Target, the regulatory protein RecX from Pseudomonadota: MSEADKARQALYATVTRQIESNTPPAAGKAMKRLREKGYSDEQAMGLIAAALSHEMTTVMKSGTTYNAARYAKSLDRLPKLPWSKA

Starting nanobody, numbered sequentially along its chain: EVQLQESGGGLVQAGGSLRLSCAASGSSINILYIGWYRQAPGKQREVVAVIFRSGLPLYVDSVKGRFTISRDNAKNTVYLQMNSLKPEDTAVYYCNVSYQNTPNGLEWGKGTLVTVSS

In silico complex, binder last:
């Protein structure tokens, strides 16, 4: 399994846990909204994981801290991905 | 509630190694990750590495390939193995949590000083 596949699986595990625990609430809301828009569970999971991955890239690349509000805002904009807005 | 305690700092020559420990007591399902941070004199505290509950590690570029973050669930301890240390790694090192839906972790501890001499 490639390093990218391991990271993807770990991000999926993290997102699953967010939805199951309703923490942050925005993750469960995004899953529900994406299903209502016709996305499969796999597609919705991938979009939510992409938002989480983007937040962590911001943290590690810029030296900032995880920002729950910033992450929640990215989730609220799905299926628009966070890098598609400047 | 989670409590964290840093240890393992010291004085080491450039090129040397140290292992820092972050001992945890308690747990919370709201934890996103536990991270190591550092603050050099006159600088802001910065993230160094994080480890998610799933075990996924992430690193800042300046430490990739030199530092390894890991977790021992039996001991409820997060480690930072620091190899190939450089003088610019000199800092007070802290561990803290990031919670999934709040902006702050725990109150910062005293940290553990790492001094890398040339």
């Amino acid at each position: 399994m490639s390093e990218a596949d391991k990271a993807r699986q770990a991000l999926y595990a993290t997102v699953t846990r967010q939805i199951e625990s309703n923490t942050p609430p925005a993750a469960g809301k995004a899953m529900k909204r994406l299903r209502e828009k016709g996305y499969s569970d796999e597609q919705a999971m991938g979009l939510i994981a992409a938002a989480l991955s983007h937040e962590m890239t911001t943290v590690m690349k810029s030296g900032t801290t995880y920002n729950a509000a910033r992450y929640a805002k990215s989730l609220d904009r799905l299926p628009k991905l966070p890098w598609s807005k400047a | 509630e989670v409590q964290l305690q840093e240890s393992g700092g010291g004085l080491v020559q450039a090129g040397g190694s140290l292992r820092l420990s972050c001992a945890a007591s308690g747990s919370s399902i709201n934890i996103l990750y536990i991270g190591w941070y550092r603050q050099a004199p006159g600088k802001q505290r910065e993230v160094v590495a994080v480890i998610f509950r799933s075990g996924l590690p992430l690193y800042v570029d300046s430490v990739k390939g030199r530092f390894t973050i890991s977790r021992d669930n039996a001991k409820n301890t997060v480690y930072l193995q620091m190899n190939s240390l450089k003088p610019e790694d000199t800092a007070v090192y802290y561990c803290n949590v990031s919670y999934q839906n709040t902006p702050n972790g725990l109150e910062w501890g005293k940290g553990t000083l790492v001094t890398v001499s040339s």

All structures and binding outcomes described here were computed, not measured.

## Step 1: Y33N+S54M

In the binder's CDR1, Y33 lay against target M56 and Y66 and hydrogen-bonded to the Y66 backbone. S54, in CDR2, rested on target A10. The predicted effect of Y33N+S54M was strongly negative, and the starting design remained the reference, the best design so far.

The variant could not be placed reliably on the target. Losing the aromatic ring may have removed an anchor, though the longer methionine could also have interfered.

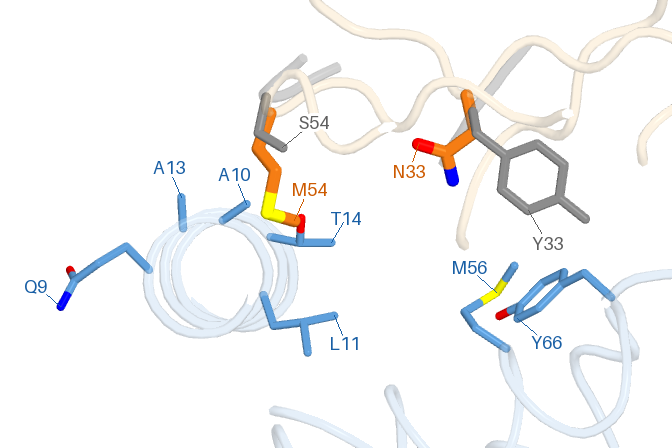
Y33N+S54M overlaid on the earlier pose near target A10, M56 and Y66, with old side chains gray, new ones orange and target residues blue. The close-ups each come from a single predicted structure, whose polar contacts are dashed; a bond that most other predictions lack is treated as absent in the text.

## Step 2: S98Q

The binder's S98, in CDR3, only grazed target Y66. With S98Q the modelled interface was essentially unchanged in quality, so the mutation was not kept. Glutamine reached far enough to pack against Y66, but that contact apparently added little.

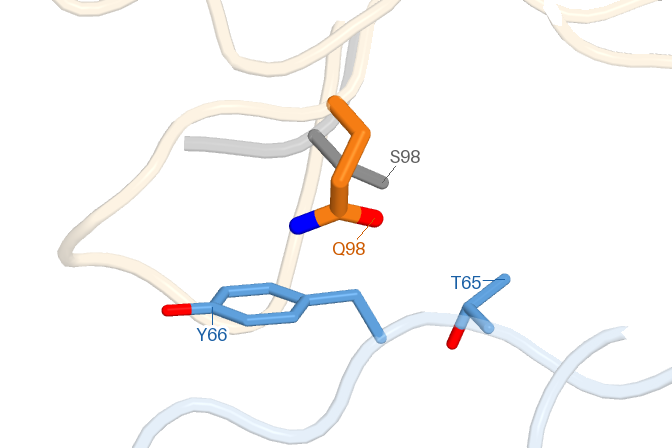
S98Q beside target T65 and Y66.

## Step 3: T102A

T102A trimmed a CDR3 residue that had only marginal contact with target A68. The modelled interface improved, and this variant became the reference.

Alanine was just as peripheral, and binder N101 lost its contact with target T23, so the contacts do not explain the gain. Removing a branched side chain may have helped the loop settle.

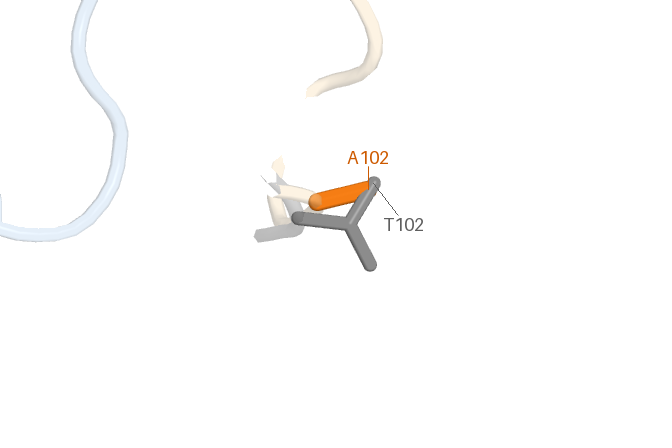
T102A, with no target residue near enough to draw.

## Step 4: Q100N+N101D

In the reference's CDR3, Q100 touched target Q18 and T23, and its backbone hydrogen-bonded to target Y66. Binder N101 lay on target P24. Q100N+N101D had a positive predicted effect, and both mutations were carried forward.

N100 kept the T23 contact and the backbone bond while forming a hydrogen bond to Q18. D101 touched both T23 and P24, and binder L106 reached target T65. The shorter amide may have suited Q18 better, although the two mutations cannot be credited separately.

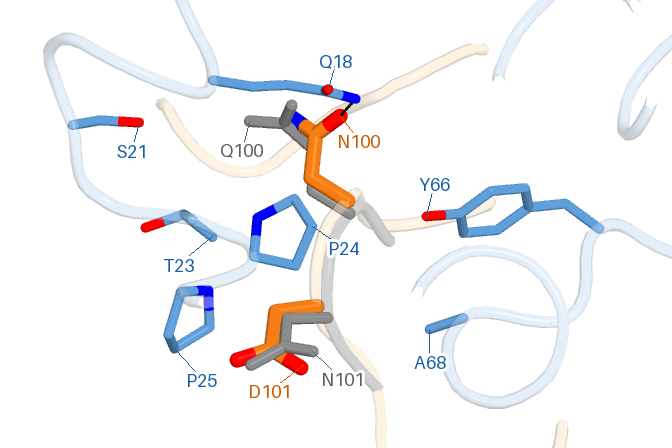
Q100N+N101D near target Q18, T23, P24 and Y66.

## Step 5: R53D+S98Q

The binder's R53, in CDR2, lay against target R17, putting two positive charges close together. Binder S98 by now packed on target Y66. With R53D+S98Q the modelled interface deteriorated, and the reference stood.

D53 formed a salt bridge with R17, Q98 stayed on Y66, and binder S54 gained hydrogen bonds to target T14 and the A10 backbone. Only the contact of binder L106 with target T65 was lost. These mostly attractive changes do not account for the result, a reminder that a new salt bridge guarantees no gain.

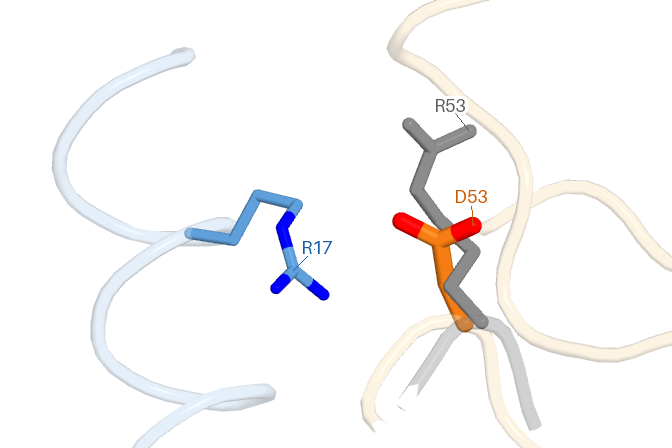
R53D next to target R17.

## Step 6: N30G+R53E+Y99F

Binder N30, in CDR1, brushed target T23, and Y99, in CDR3, brushed target Y66. Binder R53 still faced the like charge of target R17. The predicted effect of N30G+R53E+Y99F was neutral, and none of the mutations was retained.

G30 had no lasting contact, F99 remained marginal, and binder L106 left target T65. E53 hardly reached R17 and made no salt bridge. Relief from repulsion may have offset small losses elsewhere.

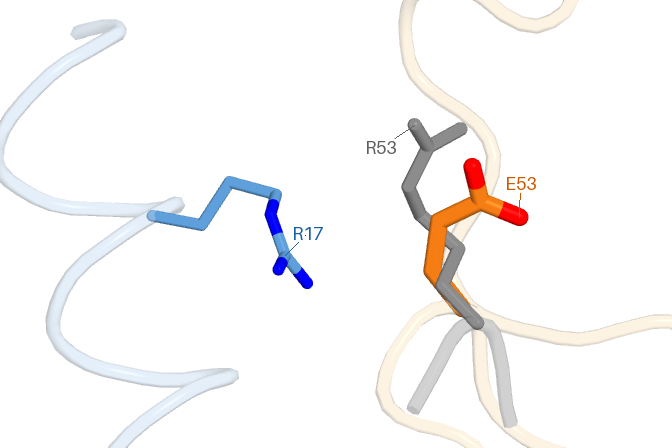
R53E and target R17.

## Step 7: L58N+N100M

L58, in the binder's CDR2, covered target M56 and M60, while binder N100 hydrogen-bonded to target Q18 and touched T23. The modelled interface deteriorated sharply with L58N+N100M, which was discarded.

N58 held on to M60 alone. M100 kept its backbone bond to target Y66 and lay against Q18 and T23, but the hydrogen bond to Q18 was gone. Either mismatch could have been costly: a polar group on a hydrophobic patch, or a hydrophobic group facing a polar partner.

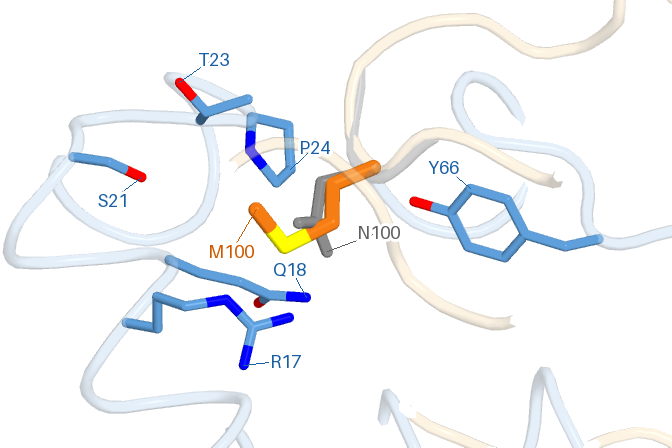
N100M near target Q18, T23 and Y66.

## Step 8: S98R+N100Y

S98R+N100Y enlarged two CDR3 residues: S98, which rested on target Y66, and N100, which linked target Q18, T23 and Y66. The predicted effect was heavily negative, leaving the reference in place.

The nanobody adopted a different pose. R98 touched target S53 and hydrogen-bonded to T57, while Y100 lay against target A7, R8 and Y12, with a hydrogen bond to Y12. The original site probably could not accommodate one or both bulky side chains.

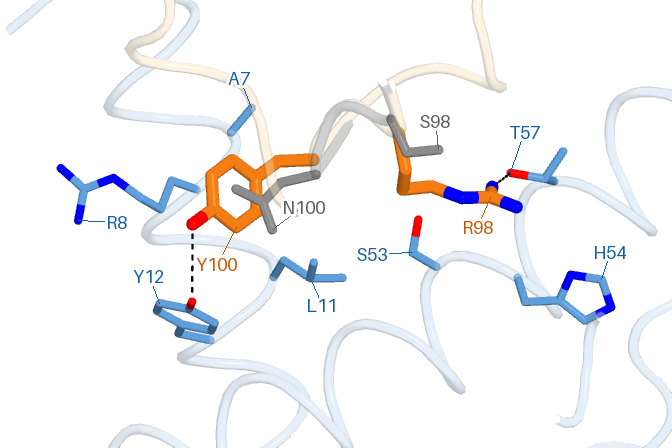
S98R+N100Y near target A7, R8, Y12, S53 and T57, with the old binder overlaid on the new pose.

## Step 9: Y33G+R53K

Binder Y33 spanned target M56 and Y66, bonding to the latter's backbone, and binder R53 sat against target R17. Y33G+R53K caused a large deterioration in the modelled interface and was dropped.

As in step 1, no dependable pose emerged. Lysine preserved the positive charge at 53, whereas glycine removed the whole side chain at 33, making the missing tyrosine the likelier cause.

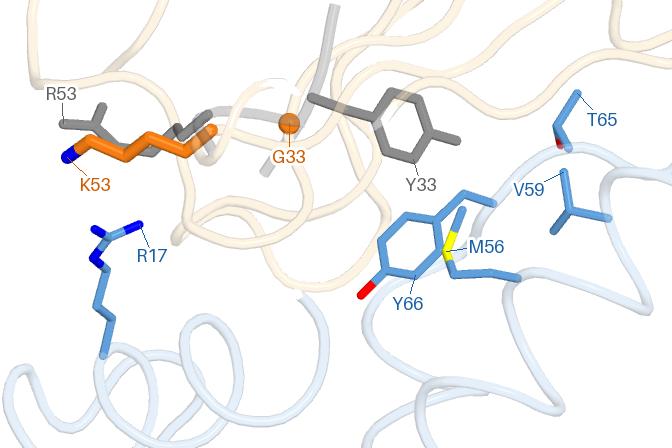
Y33G+R53K with target R17, M56 and Y66.

## Step 10: N100S

N100S shortened the binder side chain that hydrogen-bonded to target Q18 and touched T23. Its predicted effect was strongly negative, so asparagine stayed.

S100 preserved the T23 contact and the backbone bond to target Y66, and binder N30 now packed on T23, but the bond to Q18 disappeared. Serine was probably too short to reach. This single mutation suggests that the Q18 bond mattered, consistent with its loss in steps 7 and 8.

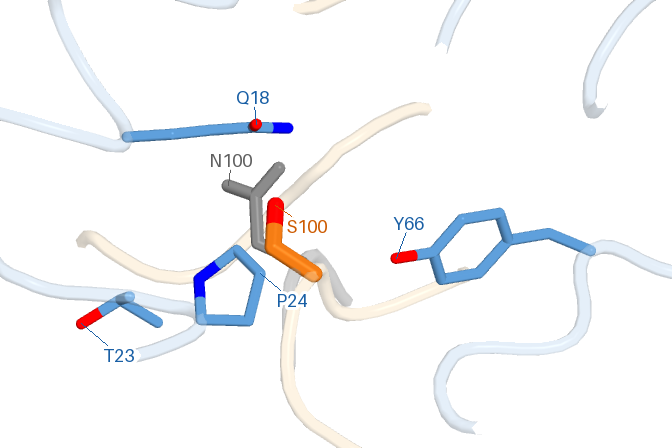
N100S among target Q18, T23, P24 and Y66.

## Step 11: Y99F

Y99F, this time alone, removed the hydroxyl from a binder residue that scarcely met target Y66. The modelled interface deteriorated, and the mutation was rejected.

F99 was equally marginal, but binder L106 lost target T65, as in step 6. The hydroxyl may have supported the shape of CDR3, an effect that the other mutations in that step could have masked.

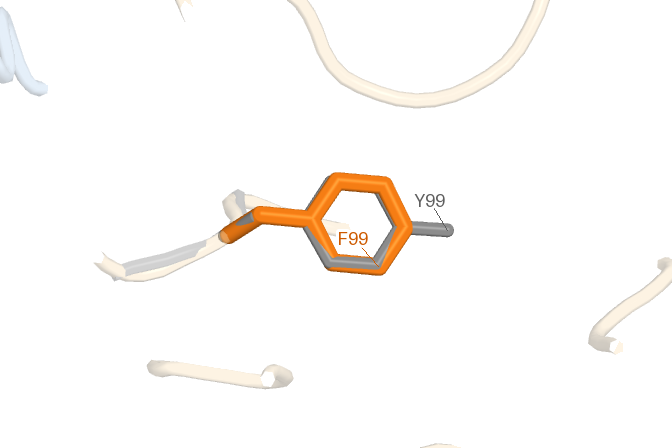
Y99F, with no target residue within drawing range.

## Step 12: F52L+R53D+S98Q

In the binder's CDR2, F52 packed on target M56 and R53 faced target R17, while S98 in CDR3 touched target Y66. For F52L+R53D+S98Q the predicted effect was positive, and all three entered the reference.

L52 kept the M56 contact. D53 formed the salt bridge with R17 and also touched and hydrogen-bonded to target T14. Q98 lay across target T65 and Y66. Binder S54 bonded to target T14 and the A10 backbone, and binder L56 gained target L11.

This variant differed from that of step 5 only by F52L, so leucine made the difference in this combination. Its smaller side chain plausibly let CDR2 sit closer to the target helix.

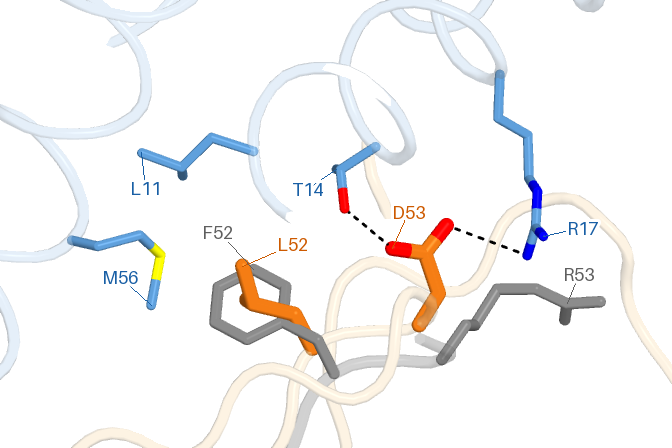
F52L+R53D near target L11, T14, R17 and M56.

## Step 13: Y33H+L58T

Binder Y33 and L58 shared target M56, with Y33 also engaging target Y66 and L58 covering target M60. After Y33H+L58T, the modelled interface deteriorated greatly, and neither mutation was kept.

H33 touched only M56, and T58 only M60. Binder V50 also lost M60, and binder N100 no longer packed on target Q18. Both replacements were smaller and more polar, and probably too short to span their former partners.

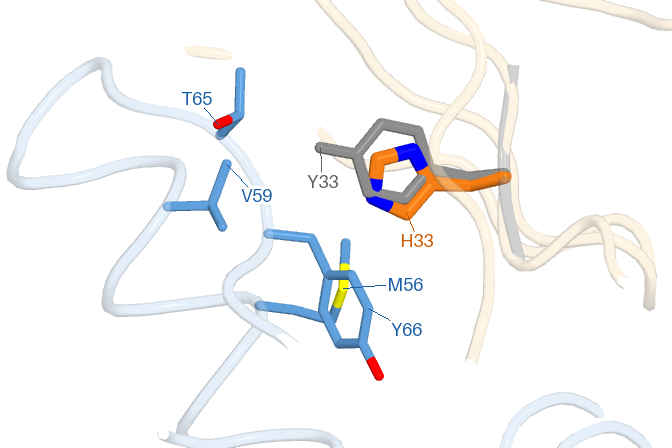
Y33H near target M56, V59, T65 and Y66.

## Step 14: I31V

The binder's I31, in CDR1, had no persistent contact with the target. I31V left the modelled interface about as good as before and was not adopted. Valine made no steady contact either, as might be expected for a conservative change away from the contact surface.

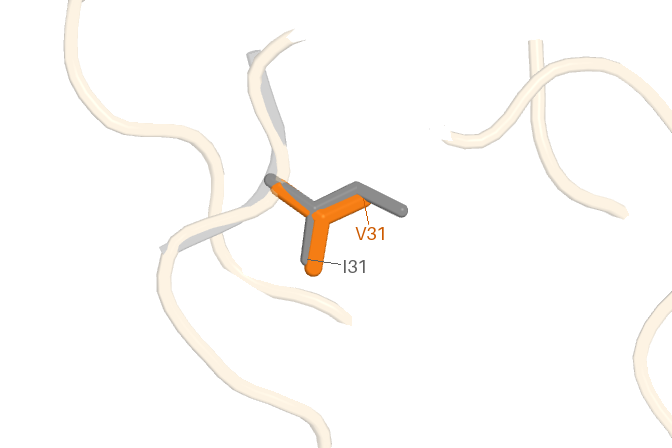
I31V, with no target residue close enough to show.

## Step 15: V50W+L52T

In CDR2, binder V50 rested on target M60 and binder L52 on target M56. The predicted effect of V50W+L52T was severely negative, so the reference was retained.

W50 spread over target M56, V59 and M60, while T52 only skimmed target T14 and M56. Binder Y33 lost both its packing and its hydrogen bond. The large indole seems to have crowded out the tyrosine, though weaker packing by threonine may have contributed.

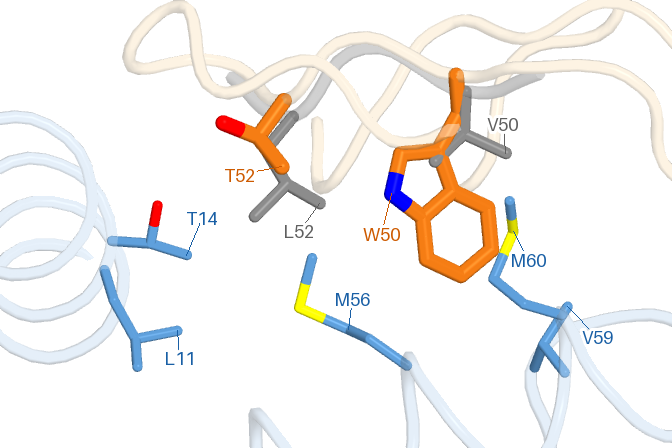
V50W+L52T facing target T14, M56, V59 and M60.

## Step 16: Y33W+L56M

Binder Y33 joined target M56 to Y66, and binder L56, in CDR2, lay along target A7, A10 and L11. The modelled interface deteriorated substantially under Y33W+L56M, and the pair was set aside.

The binder's new methionine kept the leucine's partners. W33 touched target M56 and V59 but lost Y66. Binder Q98 picked up a hydrogen bond to the Y66 backbone, while binder D101 lost target T23. Position 33 was the likelier culprit, since tryptophan offers a ring but lacks tyrosine's hydroxyl.

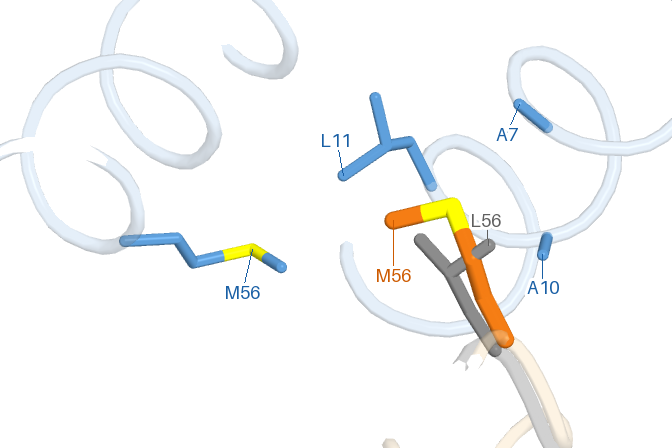
L56M alongside target A7, A10 and L11.

## Step 17: D53R+Q98T

Binder D53 made a salt bridge with target R17 and a hydrogen bond to T14, and binder Q98 covered target T65 and Y66. D53R+Q98T had a negative predicted effect and was not carried forward.

R53 brought back the like-charge pairing and lost T14, while T98 reached only Y66. In the binder's framework, Y37 lost target T65 and V47 lost its backbone hydrogen bond with target G63. Repulsion and a looser hold on this target loop could both have contributed.

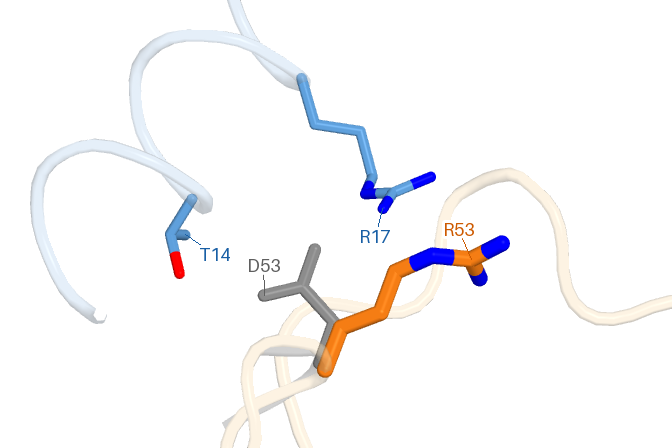
D53R beside target T14 and R17.

## Step 18: G105P+L106G

Neither G105 nor L106, late in the binder's CDR3, touched the target consistently in the reference. With G105P+L106G the modelled interface improved, and the variant became the reference.

The new residues made no steady contact either. However, binder Y37 now packed on target T64 and hydrogen-bonded to its backbone, while binder D101 lost target P24. Proline restricts a backbone and glycine frees it, so the pair may have reshaped CDR3 and let the framework approach the target.

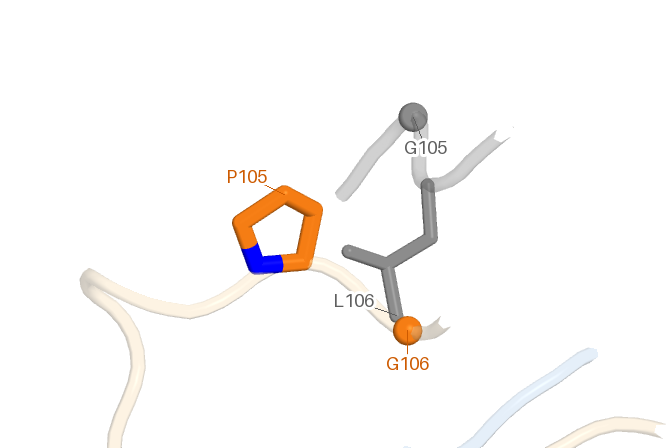
G105P+L106G with the old binder overlaid on the new pose and no target residue near enough to draw.

## The resulting design

The best design overall came from step 18 and carried F52L+R53D+S98Q+Q100N+N101D+T102A+G105P+L106G. Its modelled interface was greatly improved over the start and was predicted with confidence.

Final sequence: EVQLQESGGGLVQAGGSLRLSCAASGSSINILYIGWYRQAPGKQREVVAVILDSGLPLYVDSVKGRFTISRDNAKNTVYLQMNSLKPEDTAVYYCNVQYNDAPNPGEWGKGTLVTVSS

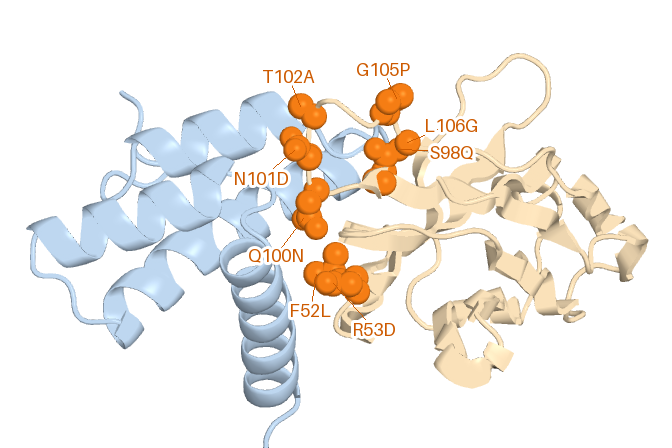
The whole final complex, with the target pale blue, the binder pale orange and side chains that differ from the start as orange spheres.

## What RecX wants from a binder

The predictions favored tyrosine at binder position 33, spanning target M56 and Y66 and bonding to the Y66 backbone. Every variant replacing it fared far worse, although each carried a second mutation. Around it, the target's M56 and M60 suited moderate hydrophobic side chains: binder V50, L52 and L58. At binder position 100, asparagine was favored for its hydrogen bond to target Q18.

Binder D53 complemented target R17 and T14, with S54 bonding alongside, but the variant with aspartate came out ahead only when L52 was present. Binder Q98, aided by framework Y37, V47 and W108, held the target loop from G63 to Y66. In CDR3, A102 and the P105 and G106 pair were favored despite little or no direct contact.

The predictions argued against polar residues on the methionine patch, bulk at binder position 50 or at 98 and 100 together, a serine at 100, and removing the hydroxyl of binder Y99.